User: How can a small protein grip a site that mixes the exposed backbone of a strand, greasy side chains and scattered charges? The target is peptidyl-tRNA hydrolase, and the binder is a 79-residue minibinder.

Target: MDYKQVILVREDLKLTRGKMSAQASHASVGAVLKSHKDDIKKWQDCGMKKVVLKVKDLAELYSYKQKAEDAGLVCMLIIDAGHTHLEPNTVTCLGIGPDKVEKIDKVTGGLPLVN

Starting binder: GMPTVAIELNVDKDDNLIATMALDTNFENDKEIDMAQQIIRDHYARAIKKAREEGASEKVIENLKQAEKAFLEFVEAAR

Folding the sequences together gives this model.
Amino acid sequence: MDYKQVILVREDLKLTRGKMSAQASHASVGAVLKSHKDDIKKWQDCGMKKVVLKVKDLAELYSYKQKAEDAGLVCMLIIDAGHTHLEPNTVTCLGIGPDKVEKIDKVTGGLPLVN
Amino acid sequence: GMPTVAIELNVDKDDNLIATMALDTNFENDKEIDMAQQIIRDHYARAIKKAREEGASEKVIENLKQAEKAFLEFVEAAR
Repeated sequence: MDYKQVILVREDLKLTRGKMSAQASHASVGAVLKSHKDDIKKWQDCGMKKVVLKVKDLAELYSYKQKAEDAGLVCMLIIDAGHTHLEPNTVTCLGIGPDKVEKIDKVTGGLPLVN
Repeated sequence: GMPTVAIELNVDKDDNLIATMALDTNFENDKEIDMAQQIIRDHYARAIKKAREEGASEKVIENLKQAEKAFLEFVEAAR
């Protein structure tokens, strides 16, 4: 049984590479901290695969969050209090899983990779 | 259960406060919301105390208080 974690990042925020990496890392760790130990172990045994996908904007991020929650996936939202140049409570990304690849793909399999 | 809340506080190269929160928004009841808010308050109380001990400006302290307020309000909206 193959396991992975997905991280959704907002394309419209145009985060720098460093900031995106830090936010995605926070999403990955946050989702793991919420996950059941059995799922974490299975994911570790499968090589801790992570896929970073993009969503267009906040509305699309929340749409996928709802779909993931309806599918019973662990979700961890990353909220920024406000960079000095951004609005308070900017949602930047979403961590999903780790969970079975089949289960995650039913939700996020159509989303493009971050390039 | 205990809600999952993780808060990261950093100052970037331009002395701007960067505060982020990882949050599981699947609160089962108001008690879990209260617990999440208490975690936020405790974190910021420690962060402000440390900042004052290290000689941080009142602007930095105010920025920490504003970040705390923002996160408390975000969690409250889930009630």

Expert: It has to replace the water around polar groups with suitable partners while covering nonpolar surface. All structures and outcomes here are computed, and none has been checked by experiment.

In the starting model, Ala19, Met21 and Leu23 on the binder's second strand form backbone hydrogen bonds with target Ala81, Ile79 and Leu77, respectively. The binder's second helix lays Phe71 and Phe74 against the same stretch, and its Asp24 forms a salt bridge with target Lys34. Each mutant is compared with the running best, initially this design.

User: What does Phe71Glu do in the binder's second helix?

Expert: It is predicted to be deleterious. Phe71 rests against target Ile79, Asp80 and Ala81, whereas the mutant cannot be placed reliably on the target. A carboxylate near Asp80 might be repelled, but that is an inference.

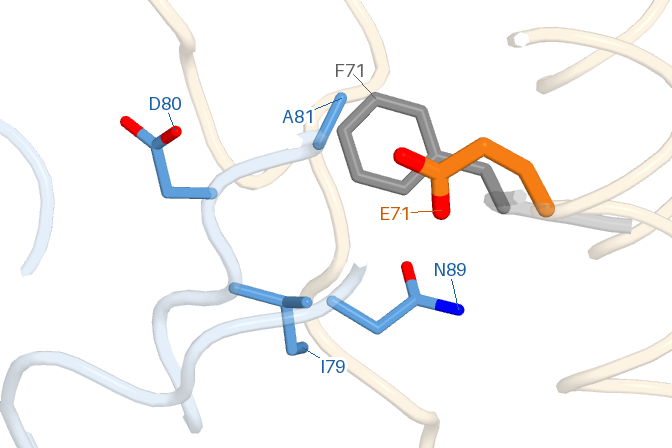
Phe71Glu overlaid on the earlier pose, with the old side chain gray, the new one orange, and target Ile79, Asp80, Ala81 and Asn89 blue. These views use one predicted model apiece and draw its polar contacts as dashes; a bond that most other predictions lack is treated as absent in the text.

User: And Phe74Met, a turn further along?

Expert: This mutation is also predicted to be deleterious. The original ring covers target Leu77, Ile79, Asn89 and Val91, and with methionine no dependable binding mode emerges. A flexible chain may be a poor substitute for a flat, rigid ring.

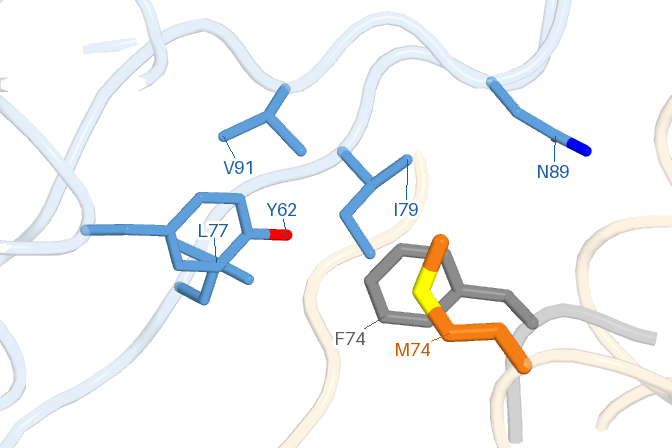
Phe74Met beside target Tyr62, Leu77, Ile79, Asn89 and Val91.

User: What about Phe74Tyr?

Expert: Tyrosine is predicted to be deleterious too. The complex is too uncertain to describe new contacts. Since methionine also fares poorly, this largely nonpolar patch may suit phenylalanine's particular shape, with no place for an added hydroxyl.

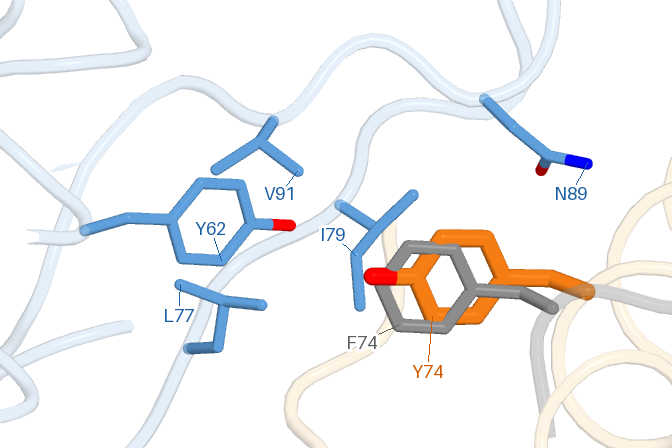
Phe74Tyr beside target Tyr62, Leu77, Ile79, Asn89 and Val91.

User: How does Ala19Ile fare on the second strand?

Expert: It is predicted to be deleterious. Alanine pairs its backbone with target Ala81, and the mutant has no trustworthy docked arrangement. Isoleucine normally suits strands, so its bulk may be the difficulty here.

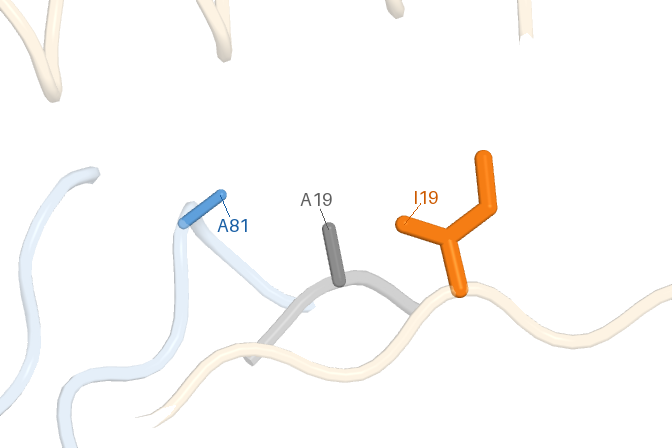
Ala19Ile overlaid on the earlier pose, near target Ala81.

User: And Met21Phe on that strand?

Expert: That mutation is predicted to be deleterious, so the starting design remains the running best. Met21 meets target Ile79 through both backbone bonding and packing. The mutant's placement is unresolved, perhaps because a rigid ring cannot fit where methionine bends.

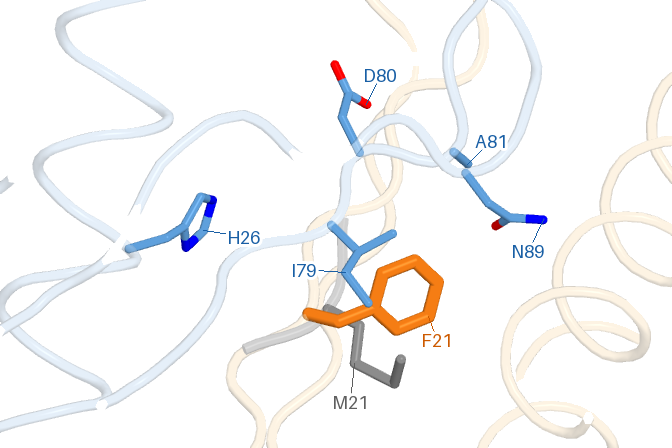
Met21Phe among target His26, Ile79, Asp80, Ala81 and Asn89.

User: What happens with Ile18Asp, also on the second strand?

Expert: This is predicted to be beneficial, and the mutant becomes the running best. Isoleucine only grazes target Asp80, while aspartate forms a salt bridge with target Lys19, which apparently outweighs having Asp80's negative charge nearby.

Neighbors shift too. Binder Thr20 moves its hydrogen bond from target His26 to Gln23 and its packing from Asp80 to His26, while binder Ala22 loses contact with His26.

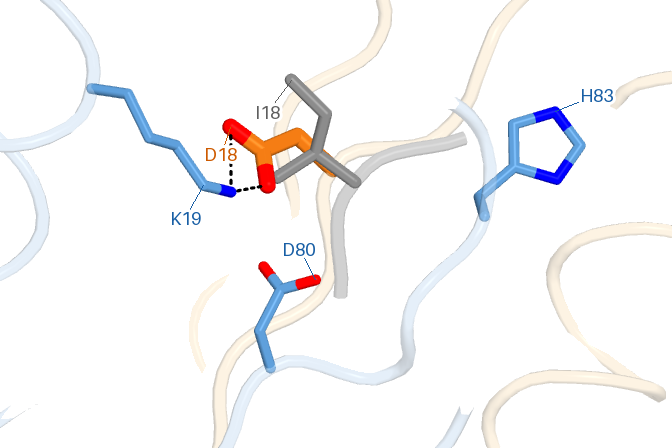
Ile18Asp with target Lys19, Asp80 and His83.

User: What about Glu8Phe on the first strand?

Expert: It is predicted to be strongly beneficial and joins Ile18Asp in the running best. Glutamate touches and hydrogen-bonds to target His26. Phenylalanine gives up that bond but lies across both His26 and Val29 on the target helix.

Covering this surface with a ring probably costs less than stripping water from a carboxylate. The gain comes even though binder Ala22 and Asp24 lose packing against target Met76, and binder Leu23 against target Ile79.

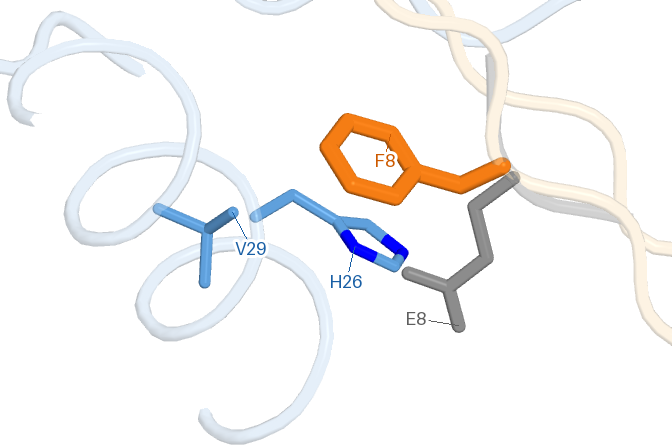
Glu8Phe with target His26 and Val29.

User: Back on the second helix, what does Phe71Ser do?

Expert: Serine is predicted to be neutral and is not kept. The ring's packing against target Ile79, Asp80 and Ala81 gives way to faint contact with Ala81 and Asn89. The ring thus seems dispensable in this background. Glutamate was assessed in the starting design, so its different outcome could reflect charge, background or both.

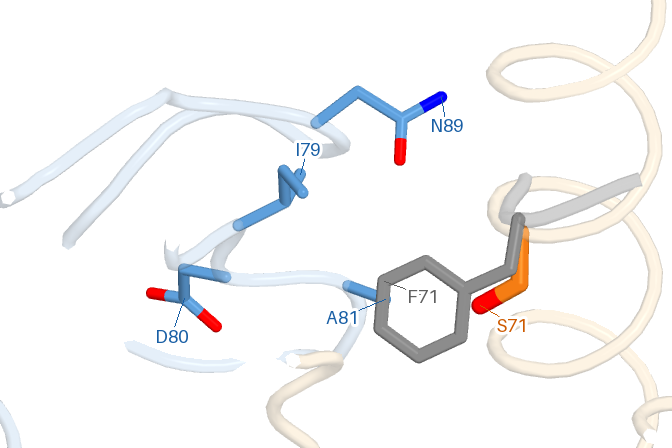
Phe71Ser near target Ile79, Asp80, Ala81 and Asn89.

User: And Leu17Ala on the second strand?

Expert: The change is predicted to be neutral, and leucine stays. Either side chain merely brushes target His83, so there appears to be little to lose by shortening it.

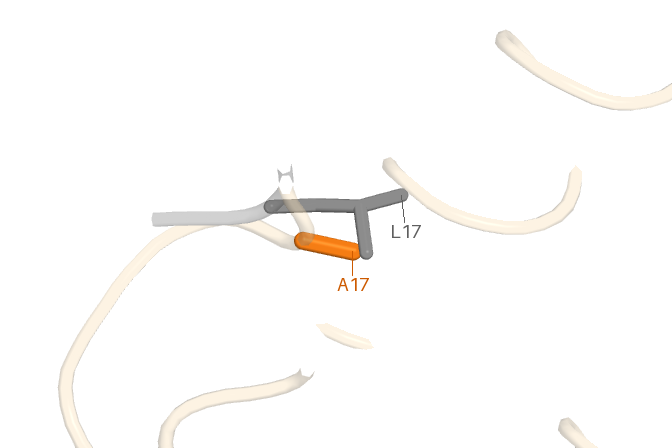
Leu17Ala, with no target residue close enough to be drawn.

User: How about Thr4Leu, in the loop near the binder's amino terminus?

Expert: Leucine is predicted to be deleterious. It retains threonine's contacts with target Lys34 and Met76 and adds Leu33, while binder Leu23 regains target Ile79. These added contacts do not explain the decline.

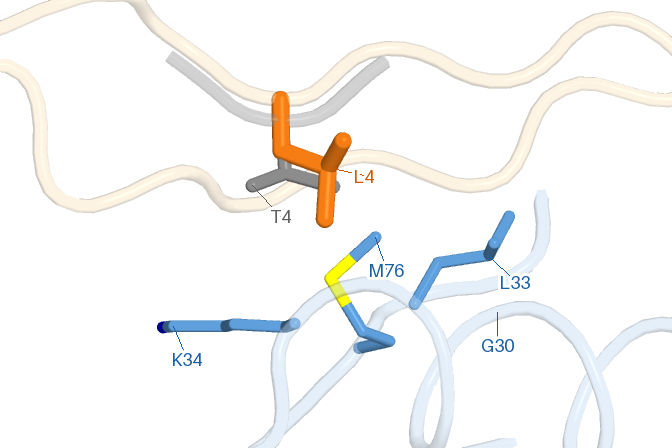
Thr4Leu with target Gly30, Leu33, Lys34 and Met76.

User: What does Ala19Glu do on the second strand?

Expert: It is predicted to be strongly deleterious. The backbone hydrogen bond with target Ala81 survives, so the contacts offer no clear cause. Taken with the isoleucine mutant, the result suggests that this position prefers a small side chain, with charge possibly an extra burden.

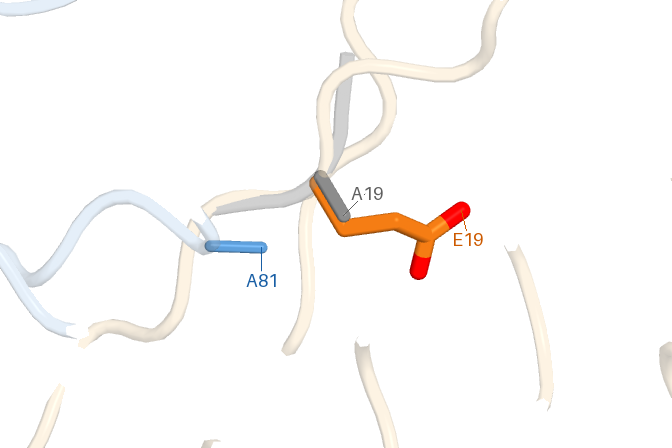
Ala19Glu beside target Ala81.

User: And Leu17Met, two residues earlier?

Expert: This one is predicted to be neutral and is not carried forward. Methionine settles against target His83, which leucine only skims, yet the closer contact brings no evident advantage. As with alanine, the position looks tolerant.

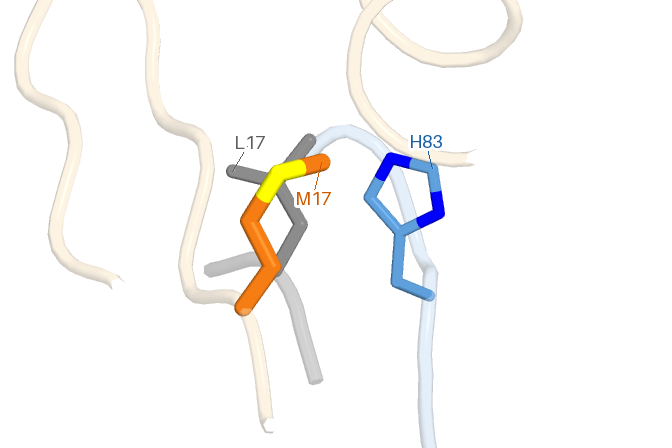
Leu17Met beside target His83.

User: What about Ala78Tyr, at the end of the second helix?

Expert: Tyrosine is predicted to be beneficial, and it enters the running best. Alanine has no consistent target contact, whereas the larger ring lightly touches target Tyr62 and Leu77. Elsewhere, binder Thr25 gains packing against target Lys65, and binder Asp24 no longer sits near the like charge of target Glu69. The benefit may therefore be partly indirect.

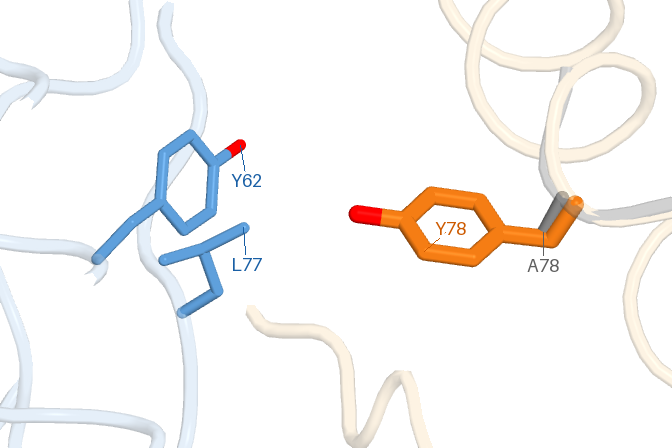
Ala78Tyr with target Tyr62 and Leu77.

User: How does Phe71Tyr fare in that helix?

Expert: It is predicted to be deleterious. Tyrosine preserves the packing against target Ile79, Asp80 and Ala81 and adds hydrogen bonds to the backbone of Ile79 and Ala81, so the contacts alone do not account for the loss. Since serine is tolerated in an earlier background, accommodating a polar group on a long side chain, as in tyrosine or glutamate, may cost more than removing the ring.

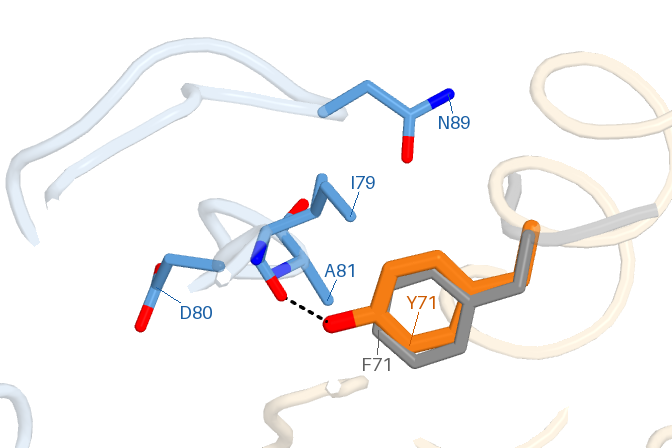
Phe71Tyr near target Ile79, Asp80, Ala81 and Asn89.

User: And Met21Ala on the second strand?

Expert: Shortening this residue is predicted to be deleterious. The backbone bond to target Ile79 remains, but methionine's packing against it disappears. Binder Thr25 also loses its packing against target Lys65, although binder Leu23 picks up Ile79. With phenylalanine also disfavored, the position seems to need both reach and flexibility.

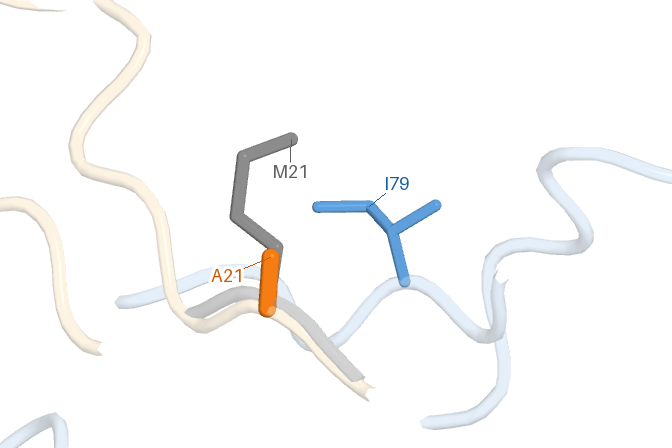
Met21Ala beside target Ile79.

User: What happens with Asp24Ile, in the loop after that strand?

Expert: The mutation is predicted to be strongly deleterious. Isoleucine still lies against target Lys34 and reaches Met76, but it cannot form aspartate's salt bridge with Lys34. Binder Thr4 loses target Leu33 and Met76, and binder Phe8 loses target Val29.

New packing of binder Ala22 against Met76 and binder Leu23 against target Ile79 does not compensate. The charge pair plausibly helps hold the binder against the target helix.

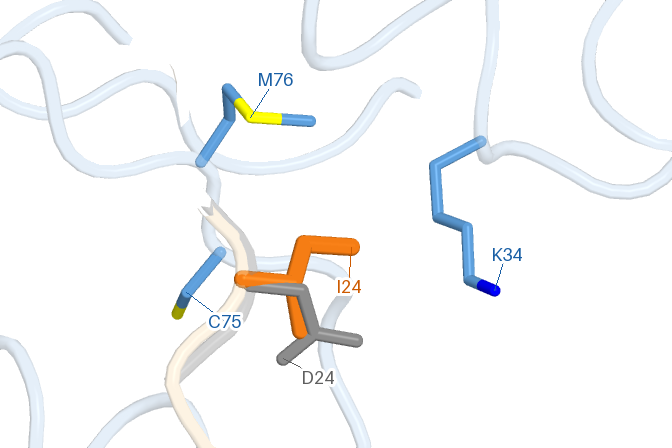
Asp24Ile with target Lys34, Cys75 and Met76.

User: What about Asn63His in the second helix?

Expert: Histidine is predicted to be neutral, so asparagine stays. Both rest against target His83. The mutant loses a backbone hydrogen bond to that residue, along with binder Thr4's contact with target Leu33, and neither loss seems decisive.

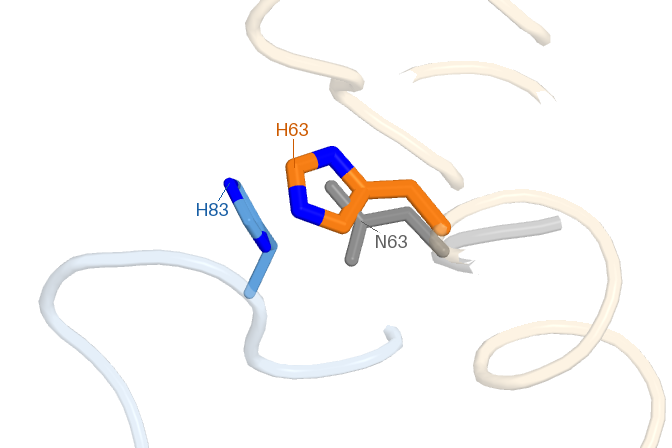
Asn63His beside target His83.

User: And Asn26Met, in the loop after the second strand?

Expert: It is predicted to be neutral, leaving the running best unchanged. Asparagine's hydrogen bond to target Glu69 is replaced by methionine packing against the same residue, apparently an even trade.

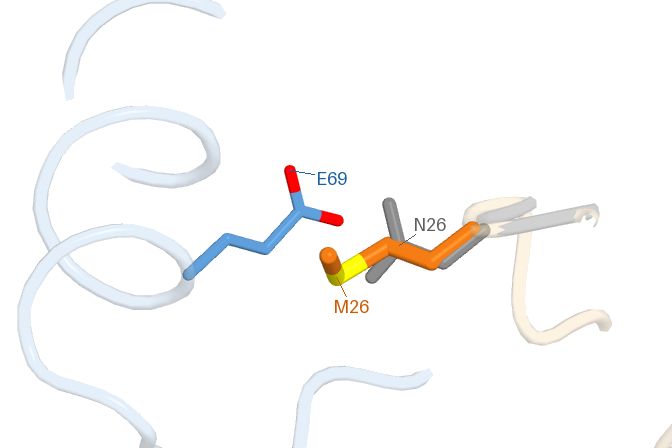
Asn26Met beside target Glu69.

User: Which design ranks best overall?

Expert: Glu8Phe + Ile18Asp + Ala78Tyr does. Relative to the start, the combination is predicted to be strongly beneficial, and its interface is modelled with confidence.

Final binder: GMPTVAIFLNVDKDDNLDATMALDTNFENDKEIDMAQQIIRDHYARAIKKAREEGASEKVIENLKQAEKAFLEFVEAYR

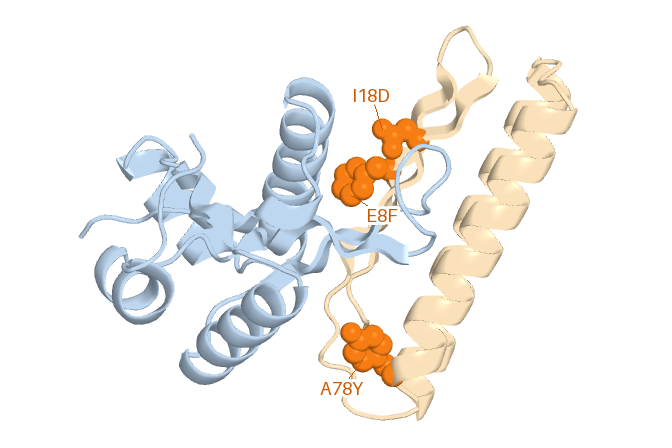
The final complex, with the target pale blue, the binder pale orange, and the side chains from Glu8Phe + Ile18Asp + Ala78Tyr as orange spheres.

User: What does this target want from a binder, then?

Expert: The predictions favor a strand whose positions 19, 21 and 23 pair with the backbone of target Ala81, Ile79 and Leu77, with a small alanine at 19 and a flexible, nonpolar methionine at 21. Around it they favor aromatic rings: binder Phe8 over target His26 and Val29, Phe74 on the target's Leu77, Ile79 and Val91 patch, and Tyr78 near target Tyr62. Aspartates at binder positions 18 and 24 flank the paired stretch and meet target Lys19 and Lys34.

Binder positions 17, 26 and 63 tolerate the replacements tried, and 71 accepts phenylalanine or, in the background examined, serine. The predictions disfavor glutamate or tyrosine at 71, methionine or tyrosine at 74, larger residues at 19, and phenylalanine or alanine at 21. They also argue against the nonpolar replacements tried for binder Thr4 and Asp24, where extra packing accompanies a poorer predicted interface.